Side-chain substitutions in a minibinder designed against MutT

The target was the protein annotated as DNA mismatch repair protein MutT. Its binding site combined a hydrophobic patch on several strands with surrounding loops and charged side chains. All structures and binding changes came from computation, not from laboratory measurement.

Target sequence: MTDLAAPTALDRFLERARTRLRPEPPGPEDSTANPRGDHDLEPDVLEAALSHPPRRAAVLVPVVPRDDGVSVLFTLRSPHLRDHSGQIAFPGGKIDPADPSPLAAALREAEEEVGLDPAAVTPLGYLDPYLSGTGFLVTPVVGLVAPDARLTLNPHEVADAFEVPLAFLMDVANHALHSREWRGRQRRYYAIPFGDRYIWGVTAGIVRNLYDRLRDGDE

Starting design, a 94-residue helical minibinder: SKEEFFASEAFQRALRELQEAYARALRENTPESHRALRDAVNRVIDEIERQLGLTIDRDEFKDLFEEYAAFANISDRDDALEFIDFYIDYVESQ

Predicted structure:
Amino acid sequence: MTDLAAPTALDRFLERARTRLRPEPPGPEDSTANPRGDHDLEPDVLEAALSHPPRRAAVLVPVVPRDDGVSVLFTLRSPHLRDHSGQIAFPGGKIDPADPSPLAAALREAEEEVGLDPAAVTPLGYLDPYLSGTGFLVTPVVGLVAPDARLTLNPHEVADAFEVPLAFLMDVANHALHSREWRGRQRRYYAIPFGDRYIWGVTAGIVRNLYDRLRDGDE
Amino acid sequence: SKEEFFASEAFQRALRELQEAYARALRENTPESHRALRDAVNRVIDEIERQLGLTIDRDEFKDLFEEYAAFANISDRDDALEFIDFYIDYVESQ
Repeated sequence: MTDLAAPTALDRFLERARTRLRPEPPGPEDSTANPRGDHDLEPDVLEAALSHPPRRAAVLVPVVPRDDGVSVLFTLRSPHLRDHSGQIAFPGGKIDPADPSPLAAALREAEEEVGLDPAAVTPLGYLDPYLSGTGFLVTPVVGLVAPDARLTLNPHEVADAFEVPLAFLMDVANHALHSREWRGRQRRYYAIPFGDRYIWGVTAGIVRNLYDRLRDGDE
Repeated sequence: SKEEFFASEAFQRALRELQEAYARALRENTPESHRALRDAVNRVIDEIERQLGLTIDRDEFKDLFEEYAAFANISDRDDALEFIDFYIDYVESQ
């Protein structure tokens, strides 16, 4: 790559994705030996989450080129036990026995949930596995979505889909450290408030991993 | 025992109510349907406490339930049972 032309935000993102994302999903031993997770903030959570064999899940981190930059697609889940915002997540779910790969699972779930045609997605690479507090070992798959891809939301799975600028997600000033009280103890988690949307927990942790892999000045 | 708990008629009723309330909340997505879901969740917690003698932090249960539901569908019986089984073991390990 030469520095003679002014690269677009998309050009910069694609170059970093090519060089800094995992080209293949981590193997089973690698995935369980050093996952990211809630335990990065609360070390004793790792023991609880690994007390049972983890269930495998995959999510698509859908990156969308737009005229004013690059954005990331999220879903708003329908059921709300939580005050104020609902559950915000990347498209995804459990890896089925019939899925040949985490990529296949992520694309199948995205098609089911938001009608995203798998052919509209170009895989760019993988993030680190993320171990949820409920024992899902999540493989995040970063994919470039054709900007003209059409979505058809499944109202039995998601209430909405929305985009957040990648630049917003990659600005660590937007990553808030919040806490909740469980069993009389404070439990920390990352949150990324965006307007009236509250991205937190596993989803915020995956965005944090994307930040760590793609951040400026990191060799 | 946990096996006796899962087989009990009271738990089976609470589980069916949870599945139905979850499906309703997905379909309707209204404050009323969400309240019904919260009530069904509380009834499952009540049965865990009553039958197994555990003390449940309800905010913790609900936070973990929502996290689990991001990757699973609680209207499916196997997924609902999987979460409840996980949570009981989690609490007992604490």

Binder helix 4 formed the center of the starting interface, with F71 against target A57, F136, V138 and V202. Helices 2 and 3 met the target's P79–L81 loop, while helix 5 faced target R55 and K94. Each design modified the best design so far, initially the starting sequence.

The L26F+E60N variant was expected to bind more weakly than the starting design. In helix 2, F26 kept the leucine's contact with target P79 and added packing and a backbone hydrogen bond to H156. In helix 4, the uncharged N60 lost the glutamate's packing on target W182 and its salt bridge with R183. The two effects were not separated.

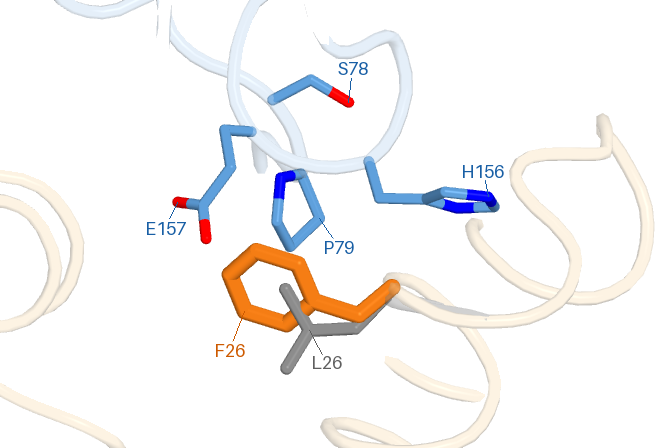
L26F near target P79 and H156, with the old binder overlaid on the new pose, the old side chain gray, the new one orange and target residues blue. Throughout, dashed lines are the polar contacts of just the one model drawn; the description keeps to bonds found in a majority of the models.

With Y90K in helix 5, modelled binding held steady. The tyrosine had rested on target A48, whereas the lysine found no stable partner, suggesting that this contact contributed little.

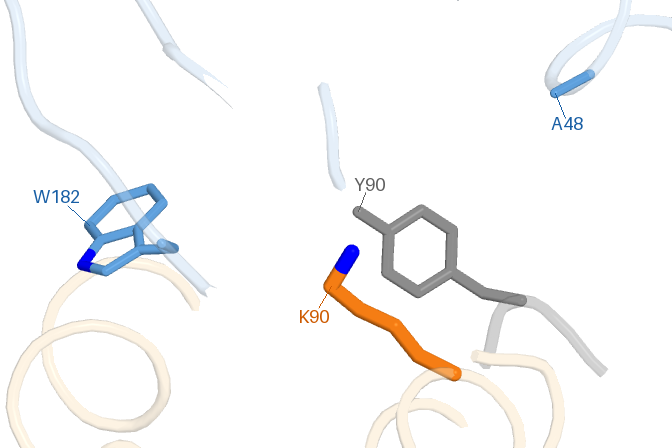
Y90K with target A48 and W182.

Our calculations indicated that E60Y was neutral toward complex formation. The tyrosine gave up target W182 and R183 and lay against R187, which also formed a salt bridge with binder D57. Either the original contacts were dispensable or the new ones compensated.

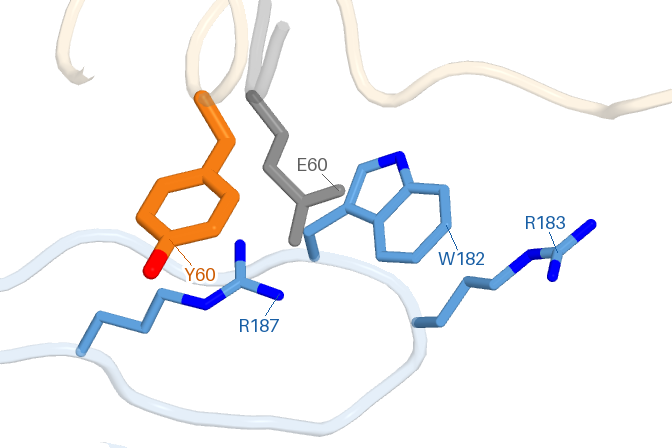
E60Y with target W182, R183 and R187.

The L26M+D57E variant was predicted to bind on par with the best design so far. The flexible methionine extended beyond target P79 to S78, H156 and E157. In the loop before helix 4, E57 packed against target R183 instead of hydrogen bonding to its backbone.

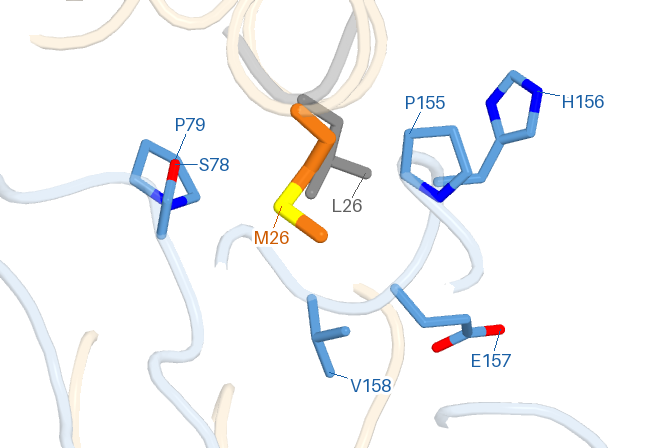
L26M with target S78, P79, H156 and E157.

With A70R+E82Y, binding dropped in the model. In helix 4, R70 reached target Q87, A89 and T203 but lost the backbone hydrogen bond that alanine had made to R77. In helix 5, Y82 stayed against target R55 without the glutamate's salt bridges to R55 and K94. A long, charged side chain may have fitted poorly at position 70, although neither substitution was tested alone.

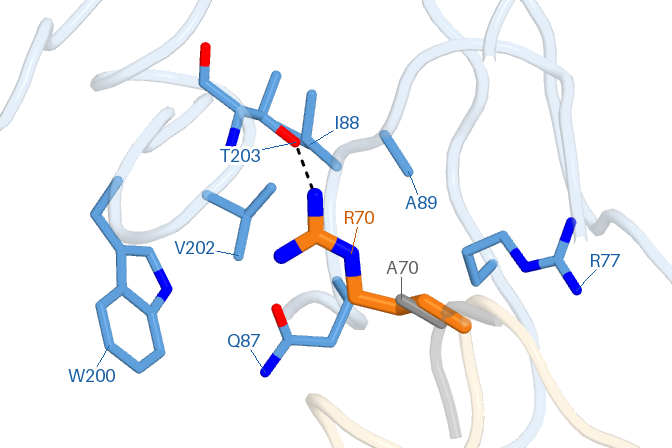
A70R with target R77, Q87, A89 and T203.

V41Y+E60D made little difference to computed complex formation. In helix 3, the bulkier Y41 lost the valine's contact with target L81, as did neighboring binder residues L37 and R38. The shorter D60 traded the salt bridge with target R183 for one with R180 and hydrogen bonded to W182.

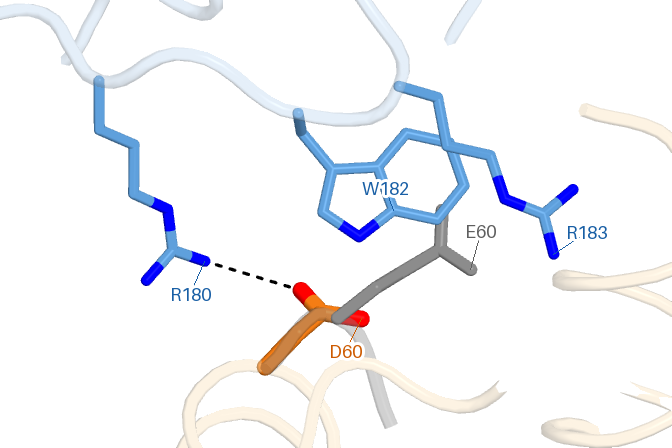
E60D with target R180, W182 and R183.

The L64A variant was expected to match the best design so far in binding. This helix 4 leucine had packed against target T134 and W182, while alanine only grazed T134. Binder D63 also lost hold of W182, so close packing on that ring appeared unnecessary.

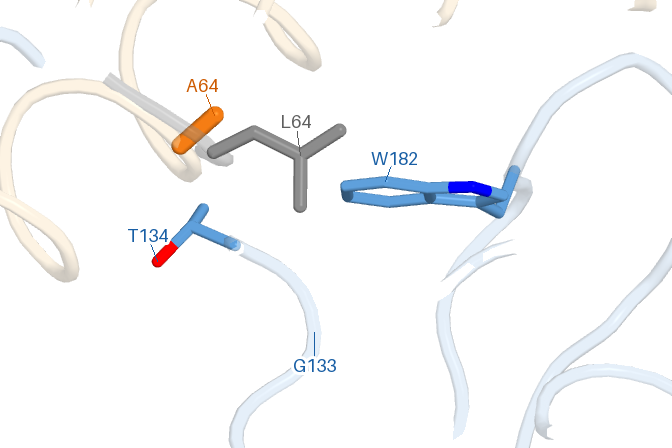
L64A with target T134 and W182.

When D57E+K62Y was tried, predicted binding stayed level. This time E57 both packed on target R183 and kept the hydrogen bond to its backbone. In helix 4, the Y62 ring covered target R82 as well as L81, which the lysine had already touched. The broader contact brought no evident benefit.

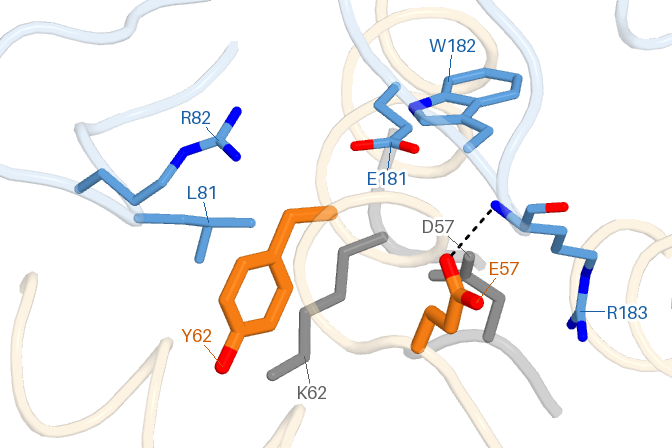
D57E+K62Y with target L81, R82 and R183.

Calculations showed E82K to be neutral toward complex formation. The charge reversal removed the salt bridges to target R55 and K94 and placed a positive group near R55, so the contacts did not explain the tolerance. The result nevertheless pointed toward A70R, rather than the lost salt bridges, as the likelier problem in A70R+E82Y.

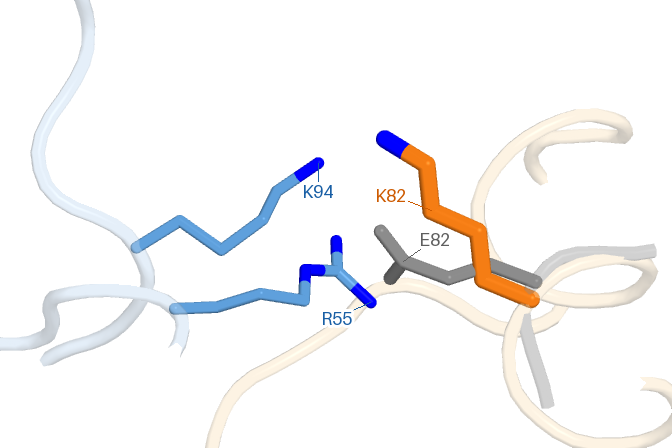
E82K with target R55 and K94.

The A70V+F71M variant was predicted to bind about as well as the best design so far. Unlike arginine, the compact V70 packed on target Q87 and A89 while preserving the backbone hydrogen bond to R77. M71 retained target A57, F136 and V138 and exchanged V202 for V59 and G93, suggesting that a flexible nonpolar chain could replace the ring.

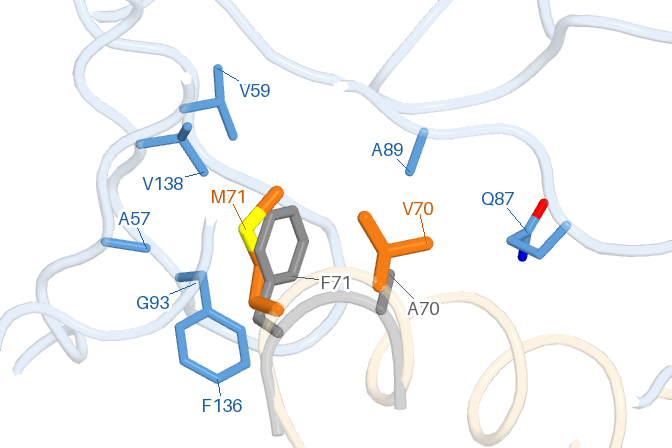
A70V+F71M with target A57, V59, Q87, A89, F136 and V138.

With L64S, modelled binding was essentially unchanged. Like alanine, serine left target W182 and made only marginal contact with T134. Position 64 therefore seemed to require neither bulk nor hydrophobicity.

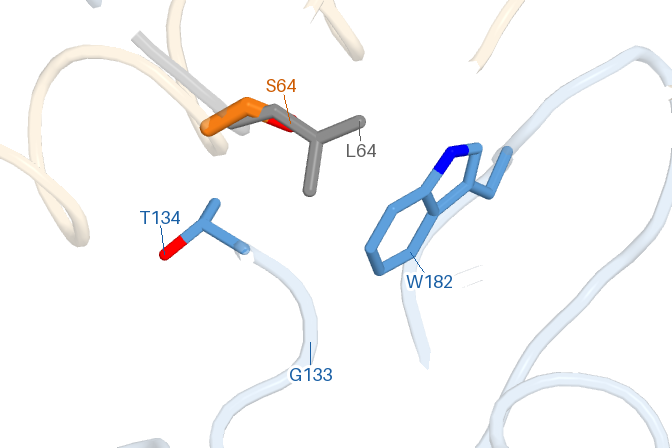
L64S with target T134 and W182.

L26M alone neither favored nor disfavored complex formation in our calculations. Methionine kept the leucine's contact with target P79 and spread onto R77, S78, V158 and A159. Its partners differed from those in L26M+D57E, consistent with a loosely defined fit. None of the substitutions up to this point was retained.

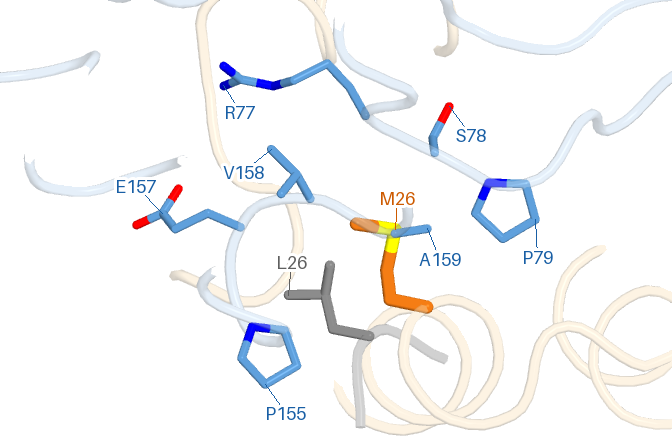
L26M with target R77, S78, P79, V158 and A159.

The E67D+F86W variant was expected to bind more strongly than the starting design and became the best design so far. In helix 4, E67 had hydrogen bonded to the backbone of target G133 and T134 and to the T134 side chain, but lay close to the negative charge of target D38. The shorter aspartate kept those bonds while withdrawing from D38 and V202, plausibly relieving repulsion. In helix 5, W86 packed on target T134 as phenylalanine had, with a larger ring. The gain could not be assigned to either substitution alone.

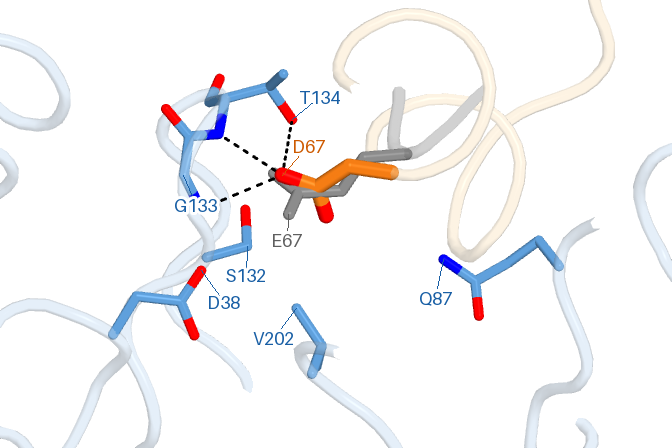
E67D with target D38, G133, T134 and V202.

When Y68F was added, binding rose in the model, and this variant became the best design so far. Both rings packed from helix 4 against target T134 and F136. The tyrosine's initial hydrogen bond to target R55 was already absent after E67D+F86W, so the substitution may have removed a hydroxyl that lacked a partner beside a nonpolar surface. The unchanged contacts did not themselves account for the gain.

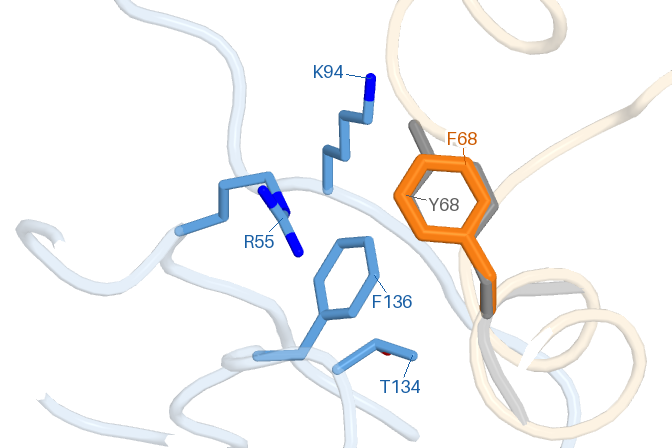
Y68F with target R55, T134 and F136.

Our calculations indicated that L26Q disfavored complex formation, and it was not retained. In the best design so far, L26 lay against target R77, E157, V158 and A159. Glutamine instead contacted P79 and H156, with a backbone hydrogen bond to H156, and binder Y22 and N29 lost their contacts with target R77 and A159, respectively. F26 had made the same contacts as Q26 in another design predicted to bind more weakly. Because methionine was tolerated, the position may prefer an aliphatic chain to a polar or aromatic one.

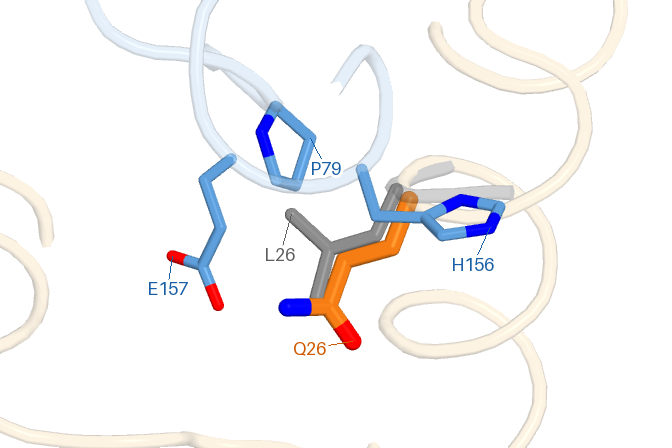
L26Q near target P79, H156 and E157, with the old binder overlaid on the new pose.

The best design overall carried E67D+Y68F+F86W. It was predicted to bind far better than the starting design, with a confidently modelled interface.

Final sequence: SKEEFFASEAFQRALRELQEAYARALRENTPESHRALRDAVNRVIDEIERQLGLTIDRDEFKDLFEDFAAFANISDRDDALEFIDWYIDYVESQ

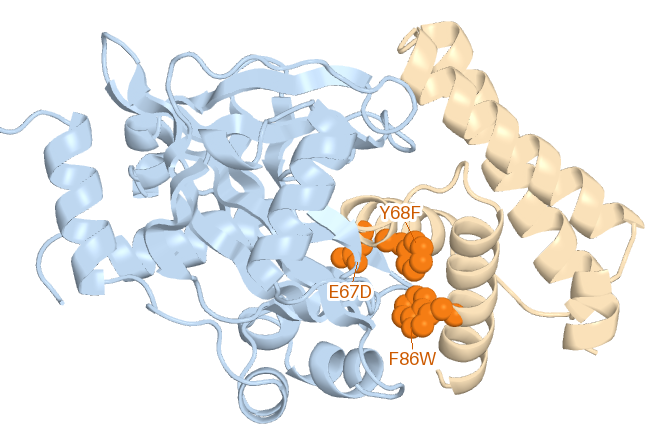
The final complex, with the target pale blue, the binder pale orange and the side chains changed from the start shown as orange spheres.

Overall, the predictions favored an interface centered on binder helix 4. This meant a short acidic residue at 67 to hydrogen bond with target S132–T134, phenylalanine rather than tyrosine at 68 against T134 and F136, and a large nonpolar residue at 71 on the patch around A57 and V138. Tryptophan at binder position 86 accompanied the aspartate, though its own contribution remained unknown. The predictions also favored leucine or methionine at binder position 26 and a small residue at 70 that preserved the backbone bond to target R77. Positions 60, 64, 82 and 90 each tolerated at least one substitution without predicted gain. The features to avoid were glutamine at 26 and, less certainly, phenylalanine at 26, arginine at 70 and a negative charge reaching toward target D38.